# Side-chain replacements at the interface of a nanobody with FliT

The target, flagellar protein FliT from Alcaligenaceae (possibly one domain of it): MNTSVLGHYETIARISHRMLDEAQAKRWDQVLSLGEQYRQAVEVLRNQGVLSDNDREARRALISGILDDDARIRALIFPELERLGTLIGDLRHQRNVLQSYCKQSGHP

The starting binder, a nanobody (VHH) of 114 residues: QVQLVESGGGLVQAGGSLRLSCAASGSISSNYIMGWYRQAPGKQRELVAAIFSFGLIVYADSVKGRFTLSRDNAKNTVYLQMNSLKPEDTAVYYCNVFDSRSYWGQGTQVTVSS

A model of the two together, with the target as the first chain:
């Protein structure tokens, strides 16, 4: 039986992997929702005791997987956020130009 | 509706530092993304750094190790600490909050002289 601390690492690892799956599917609302679950799971871990020496290797493997998921999620998130911000910025700029043209014709 | 107020821009010599702040007011859900984009003259707006409500932070490769995004949840404020500034960091920096839709600040000019 894993300690309650090791079990919390396993829970965090499952959430991070689901976040990766949802990020790959570009379901950003799900990524945000799972991210809140992730934050809550990490908070529970902060309130737990120290792992025994017997659990160090298992913890190290779980942490490594969590960090790998984190790196992969960041790699997927960044270009999508950049694309969304660029697209929204472009559309806003185009709208502002059109609105300026309309104001030249006397429409506010 | 969400209003964003940026501050902290200005003129600085290469190698210098600036700290941008963006305070958000209005109704923000518990699930948001907040951060900074920048746009140099004649270029596309690019993501600089963003923080998710659950704490994940992402950075552009060009600013990693030099810029640090942080937040004060009590004030709904994010800060961008910009160190080791280079002339290529010169741009208008825009605060952004994504909360089902994007909200943008008016922008703050950062100019880095050689």
């Amino acid at each position: 039986m894993n300690t309650s601390v090791l079990g919390h690492y396993e829970t965090i690892a499952r959430i991070s992997h689901r976040m990766l799956d949802e990020a790959q599917a570009k379901r950003w609302d799900q990524v945000l929702s799972l991210g809140e679950q992730y934050r809550q799971a990490v908070e529970v871990l902060r309130n737990q005791g120290v792992l025994s020496d017997n659990d160090r290797e298992a913890r190290r493997a779980l942490i490594s997987g969590i960090l790998d998921d984190d790196a992969r999620i960041r790699a997927l998130i960044f270009p999508e956020l950049e694309r969304l911000g660029t697209l929204i910025g472009d559309l806003r700029h185009q709208r502002n130009v059109l609105q300026s043209y309309c104001k030249q014709s006397g429409h506010p | 509706q969400v209003q964003l107020v940026e501050s902290g821009g200005g003129l600085v010599q290469a190698g210098g530092s600036l700290r941008l702040s963006c305070a958000a007011s209005g109704s923000i859900s518990s699930n948001y993304i907040m951060g900074w984009y920048r746009q140099a003259p004649g270029k596309q707006r690019e993501l600089v750094a963003a923080i998710f409500s659950f704490g994940l932070i992402v950075y552009a490769d060009s600013v990693k190790g030099r810029f640090t995004l942080s937040r004060d949840n009590a004030k709904n404020t994010v800060y961008l600490q910009m160190n080791s500034l280079k002339p290529e960091d010169t741009a208008v920096y825009y605060c952004n909050v994504f909360d089902s839709r994007s909200y943008w600040g008016q922008g703050t000019q950062v100019t880095v002289s050689s």

The site lay on FliT helices, taking in M19, L32 and G35 on one side and the stretch from D70 to G89 on the other. Residues are numbered sequentially along each chain, without an antibody numbering scheme. The structures and effects described here are all model predictions, and none was checked by experiment.

In the starting complex, binder N31 and I33 of CDR1 rested on target L32. Binder CDR2 reached from target M19 to R74 and F78, with the backbone of binder I57 hydrogen-bonded to R74. Framework residues and CDR3 of the binder covered the target from F78 to G85. Each mutant was made from the best design so far and compared with it, and every replacement was in the binder.

## CDR2 and neighbouring CDR1

The V58W mutant ranked worse than the starting design. The valine had packed against target R74 and F78, whereas with tryptophan no binding pose could be predicted with confidence. The rigid indole was probably too bulky for a position so close to the target helix.

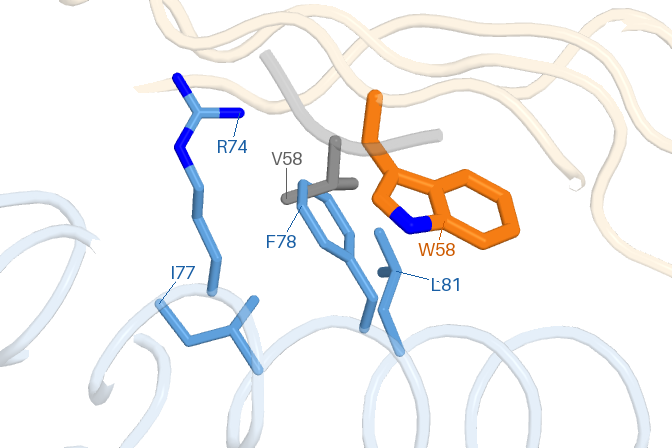
V58W near target R74, I77, F78 and L81, with the old side chain in gray, the new one in orange and target residues in blue. Here and below, any dashes link polar atoms that lie close in one sampled model; the text goes by what most predictions agree on, which may be fewer bonds.

With L56F, predicted affinity was essentially unchanged. Leucine had leaned on target R74, and phenylalanine added M19, Y38, D70 and I73 as the pose shifted. There was evidently room for a larger hydrophobic group, but the wider contact brought no net gain and leucine was retained.

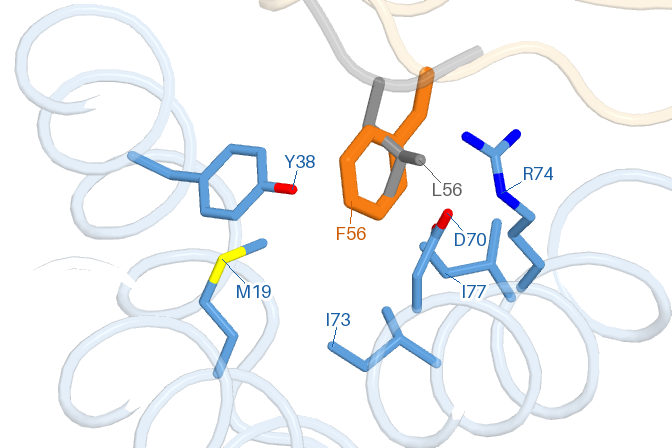
L56F with target M19, Y38, D70, I73, R74 and I77.

When N31M, S53I, F54K and I57Q were combined, the modelled interface deteriorated and the pose became uncertain. Binder N31 had rested on target L32, S53 had only grazed it, and F54 had covered M19, L32 and G35. Putting a charged lysine on that nonpolar patch was a plausible cause, although the four replacements could not be separated. The bond from binder I57 to target R74 used the backbone, so it did not in itself require isoleucine.

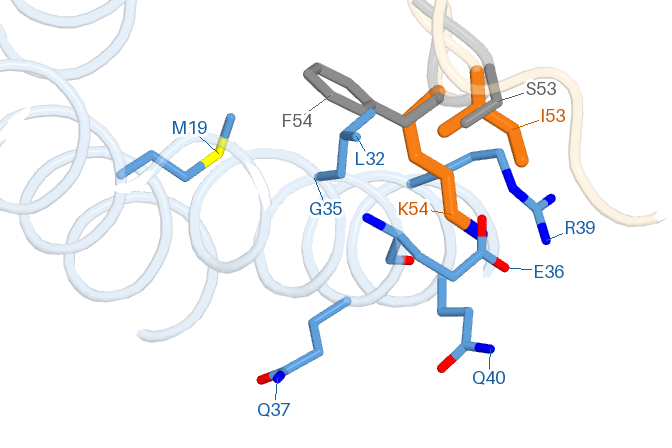
F54K and S53I, laid onto the earlier design's pose, with target M19, L32, G35, E36 and R39.

I33F was predicted to destabilize the complex. Isoleucine had bridged target L32 and L81, and the mutant had no reliable pose. Since both side chains are hydrophobic, the difficulty probably lay in fitting a broad, flat ring between the two leucines.

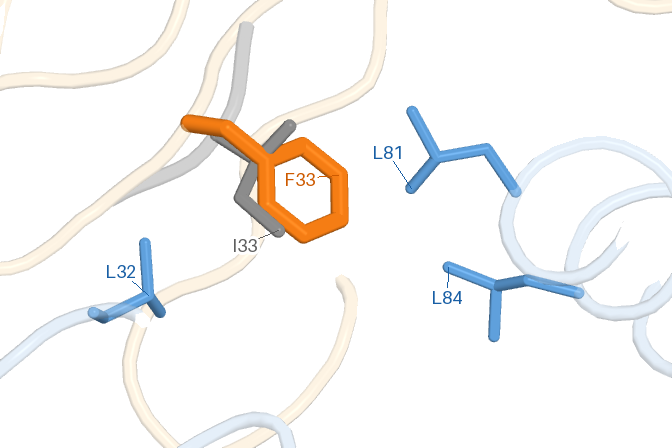
I33F beside target L32, L81 and L84.

Predicted affinity decreased with F54A, which also left the binder's placement unresolved. Glycine has no side chain, so target G35 offers a shallow surface on which a ring can lie, flanked here by M19 and L32. The methyl group of alanine could presumably cover little of it. The starting sequence remained the best design so far.

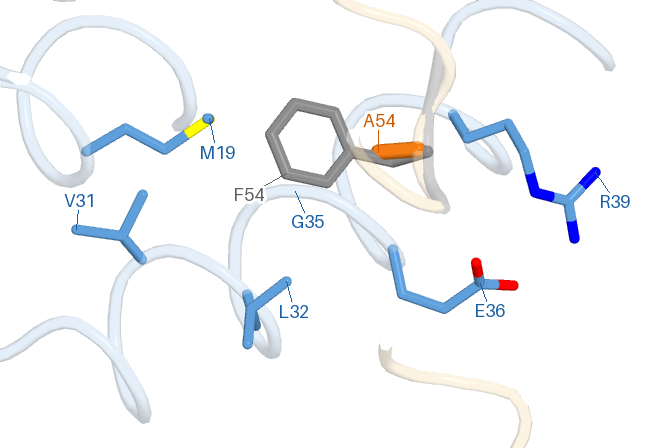
F54A, laid onto the earlier design's pose, with target M19, V31, L32 and G35.

## The CDR3 edge and the CDR2 face

S102Y improved the modelled interface and was carried forward. Serine had made only a glancing contact with target I88, while tyrosine packed against both L84 and I88, probably shielding more of this hydrophobic edge from water. Elsewhere, binder F98 gained a contact with target L32, and binder V58 lost its contact with target R74.

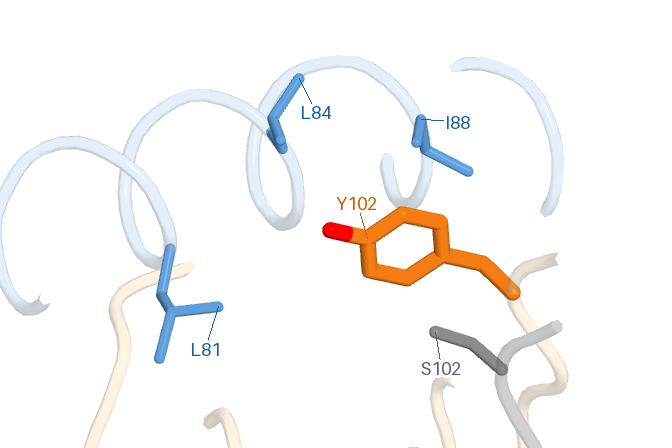
S102Y with target L81, L84 and I88.

In this new background, F54L caused a large decrease in predicted affinity. The packing of phenylalanine on target M19, L32 and G35 gave way to an uncertain pose. Hydrophobicity alone thus seemed insufficient at this position, perhaps because a branched side chain cannot lie over glycine as closely as a flat ring.

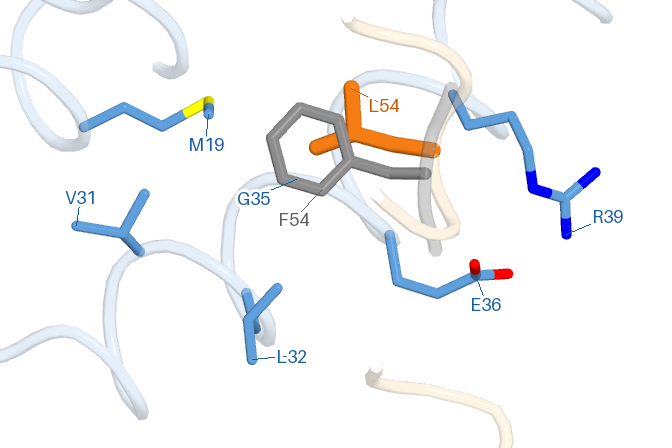
F54L with target M19, V31, L32, G35 and E36.

The mutant carrying Y32V, F52L, F54H and L56Q ranked far worse, with no dependable placement on FliT. Binder Y32 had been marginal to the interface, but F52 had packed on target L32, I77 and L81, F54 on the G35 patch, and L56 on R74. Histidine and glutamine brought polar groups into this packing, which may explain the loss, though no individual replacement could be blamed.

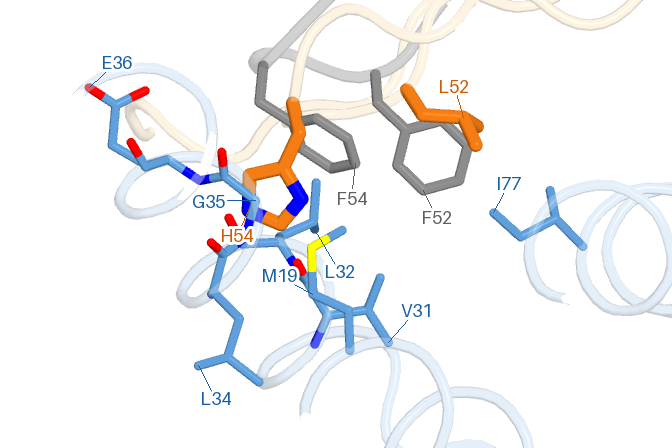
F52L and F54H, laid onto the earlier design's pose, with target M19, L32, G35 and I77.

With L56I the modelled interface deteriorated. Leucine had lain against target R74, yet its isomer yielded no trustworthy pose. Isoleucine branches at the β-carbon, next to the backbone, and this may have hindered either the CDR2 conformation or the side chain's reach toward the target.

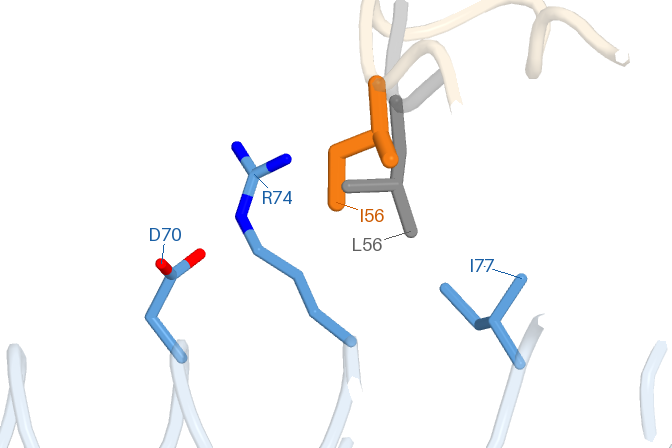
L56I near target D70, R74 and I77.

V58M neither raised nor lowered predicted affinity appreciably. Valine at this stage touched target I77 and F78. Methionine kept both and reached R74, while binder A60 lost its contact with target F78. A flexible chain apparently fitted where tryptophan had not, but it offered no advantage and valine stayed.

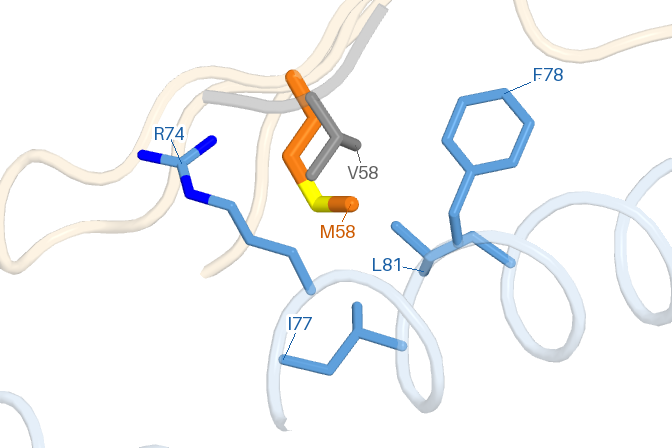
V58M with target R74, I77, F78 and L81.

Together, Y32R, S53T, F54R and Y102F were predicted to destabilize the complex greatly, and the pose was no longer well defined. Binder Y32 and S53 had scarcely met target L32, and Y102F preserved the ring that had packed on target L84 and I88. Arginine on the nonpolar patch at target M19, L32 and G35 was therefore the likeliest cause, although it was not tested alone.

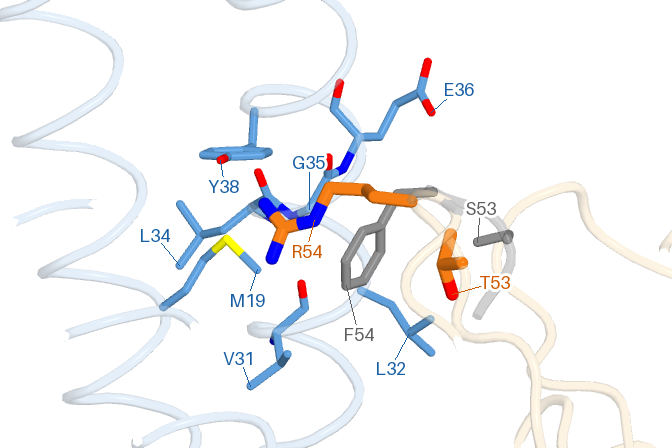
F54R and S53T, laid onto the earlier design's pose, with target M19, V31, L32, G35 and Y38.

## The surface around target L32, I77 and F78

Predicted affinity increased with F52L alone, and this mutant became the best design so far. Leucine kept the contacts that phenylalanine had made with target L32 and I77 but gave up L81. The contacts do not explain the gain, though a smaller side chain may have eased crowding. The same replacement had been part of a combination that ranked far worse, which shows how a useful change can be masked by its companions.

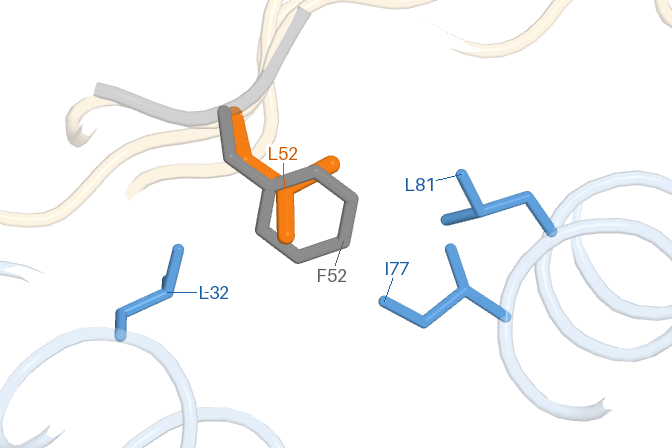
F52L with target L32, I77 and L81.

The Y59L mutant ranked about level with the best design so far and was not adopted. Tyrosine and leucine each merely brushed target F78, suggesting that this side chain contributed little to the interface.

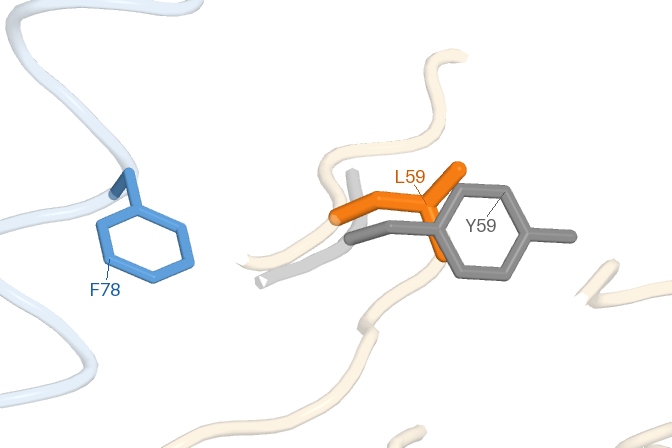
Y59L beside target F78.

Combining Y32M, I57K, Y59W and F98Y likewise left the modelled interface about as good as before. Binder positions 32 and 59 stayed on the fringes of target L32 and F78, respectively, and K57 preserved the backbone hydrogen bond to target R74. Binder Y98 still packed on target L32, and its hydroxyl allowed a new hydrogen bond to target D29. An exposed hydrogen bond competes with water and may add little, or the other changes may have offset it. None of the four was kept.

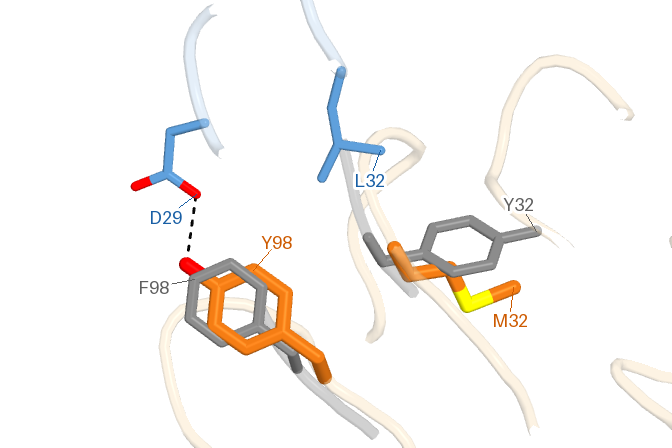
F98Y and Y32M with target D29 and L32.

## The helical patches at target G35 and R74

The mutant bearing N31I, F54Y, L56M and Y102S ranked far better and became the best design so far. Binder I31 offered target L32 a nonpolar partner in place of an amide, and Y54 retained a six-membered aromatic ring over target M19, L32 and G35. Binder M56 extended the contact at target R74 to D70 and I73, as suits a long, flexible chain running along a helix.

The return to serine at binder position 102 gave up the packing on target L84 and I88, leaving only a light touch on L84. The earlier tyrosine was thus dispensable in this combination, although its removal need not have helped. All four replacements were carried forward, and the gain could be credited only to the set.

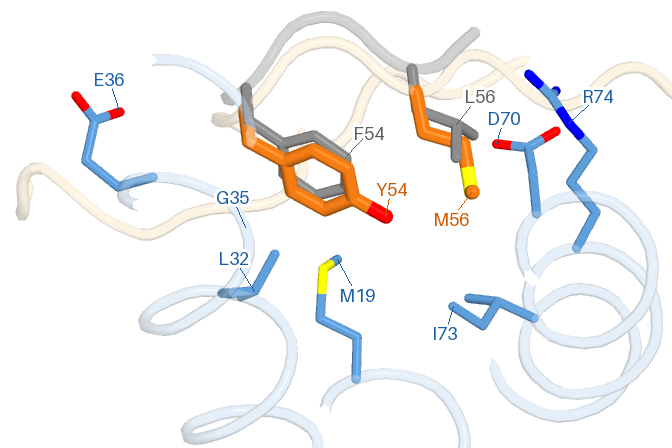
F54Y and L56M with target M19, L32, G35, D70, I73 and R74.

S53D was predicted to destabilize the complex severely. Serine had only skimmed target L32, yet with aspartate no convincing pose emerged. The carboxylate may have been costly to remove from water beside a hydrophobic surface, or it may have disturbed the CDR2 turn. Slight contact evidently did not make a position free to vary.

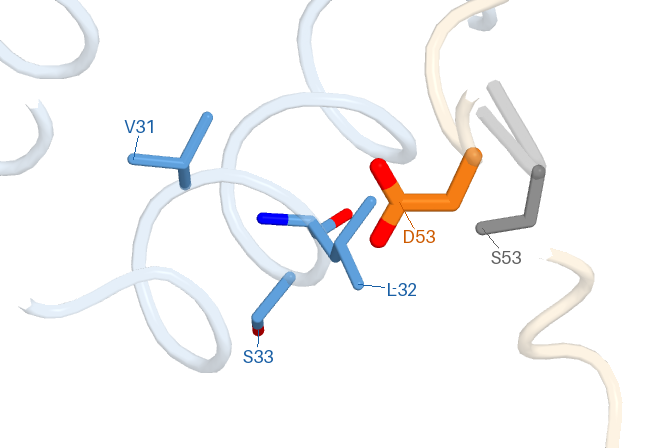
S53D, laid onto the earlier design's pose, with target V31, L32 and S33.

With I31Y, S53T, Y54D and F98W, predicted affinity decreased sharply and the binder adopted a different pose. Binder Y31 left target L32, hydrogen-bonding to target Y9 and packing on target L45 and R46, while binder T53 had no consistent contact. Binder D54 abandoned the G35 patch for a salt bridge with target R59. Position 98 of the binder, previously just within reach of target L84, now hydrogen-bonded to target Y38 and packed on Y38, V42, L67 and D70. These new interactions did not make up for the original arrangement, which the loss of the ring at position 54 may have helped to undo.

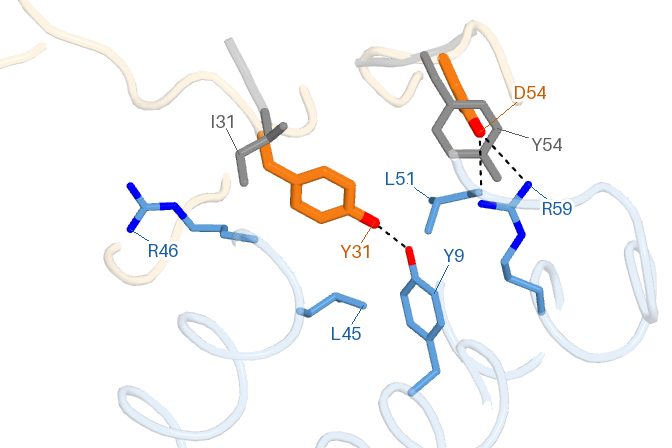
Y54D and I31Y, with the old binder laid onto the new pose, near target Y9, L45, R46 and R59.

The modelled interface deteriorated greatly with M56N, and the pose could not be established. Methionine had lain along target D70, I73 and R74. Although two of these are charged, the short, polar asparagine was no substitute, suggesting that the useful surface consisted of I73 and the hydrocarbon portions of its neighbours.

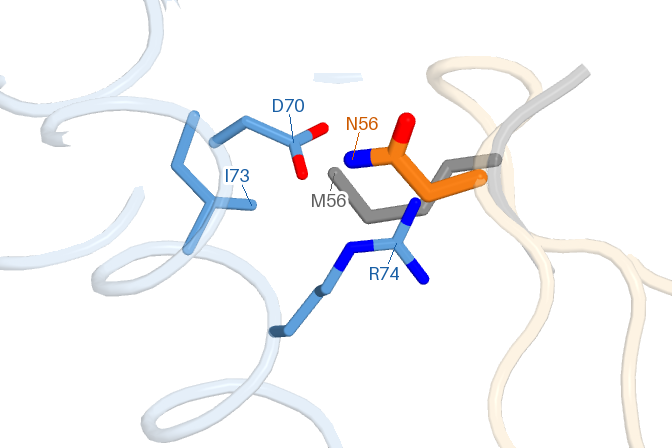
M56N, laid onto the earlier design's pose, with target D70, I73 and R74.

The Y54L mutant ranked far worse. Tyrosine had covered target M19, L32 and G35, and leucine again produced no credible pose. Together with F54L, this pointed in two different backgrounds to a need for a broad, flat ring.

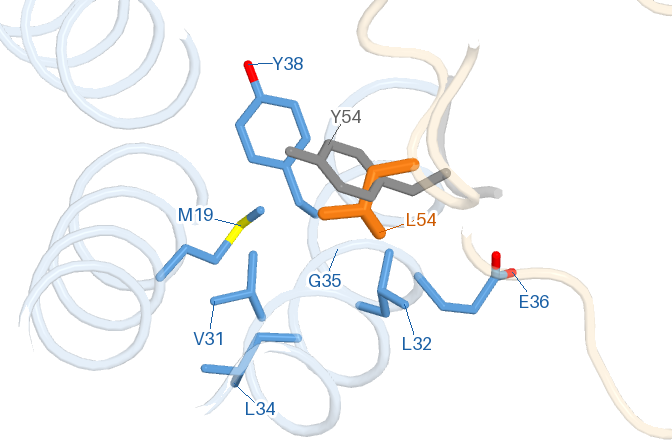
Y54L, laid onto the earlier design's pose, with target M19, V31, L32, G35 and Y38.

## What FliT asks of a binder

The best design overall differed from the start by N31I, F52L, F54Y and L56M. It ranked far better than the starting nanobody, and its interface was predicted with confidence.

Its sequence was: QVQLVESGGGLVQAGGSLRLSCAASGSISSIYIMGWYRQAPGKQRELVAAILSYGMIVYADSVKGRFTLSRDNAKNTVYLQMNSLKPEDTAVYYCNVFDSRSYWGQGTQVTVSS

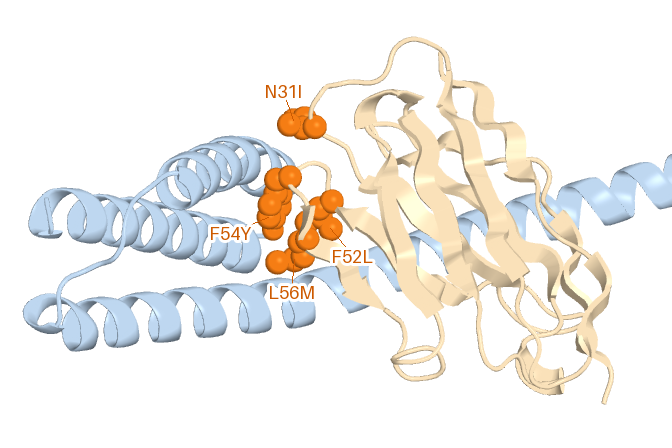
The whole final complex, with the target in pale blue, the binder in pale orange and the side chains that differ from the start as orange spheres.

The predictions favored a largely hydrophobic interface centred on CDR2. At binder position 54 they favored tyrosine or phenylalanine over target M19, L32 and G35. At position 56 they favored a hydrophobic side chain without β-branching against target R74, with methionine in the best design also reaching D70 and I73. Aliphatic residues suited the neighbouring surface: binder L52 on target L32 and I77, binder I33 on target L32 and L81, and binder V58 on target R74 and F78. Binder I31 on target L32 fitted this pattern but was never tested alone.

The best design also kept hydrogen bonds from the binder I57 backbone to target R74 and from binder Y37 to the target L81 backbone. Its framework residues Y37, R45, L47, A60 and W104 covered the target from F78 to G89, though their importance was not probed. Binder positions 32 and 59 and the side chain at 57 tolerated change without gain, and tyrosine at 102 helped in one background but was absent from the best design.

The predictions argued against alanine or leucine at binder position 54, isoleucine or asparagine at 56, phenylalanine at 33, tryptophan at 58 and aspartate at 53. Charged residues and histidine at 54 also fared poorly, though only ever in combinations. Throughout, a close match of shape to the nonpolar helix surface appeared to matter more than additional contacts.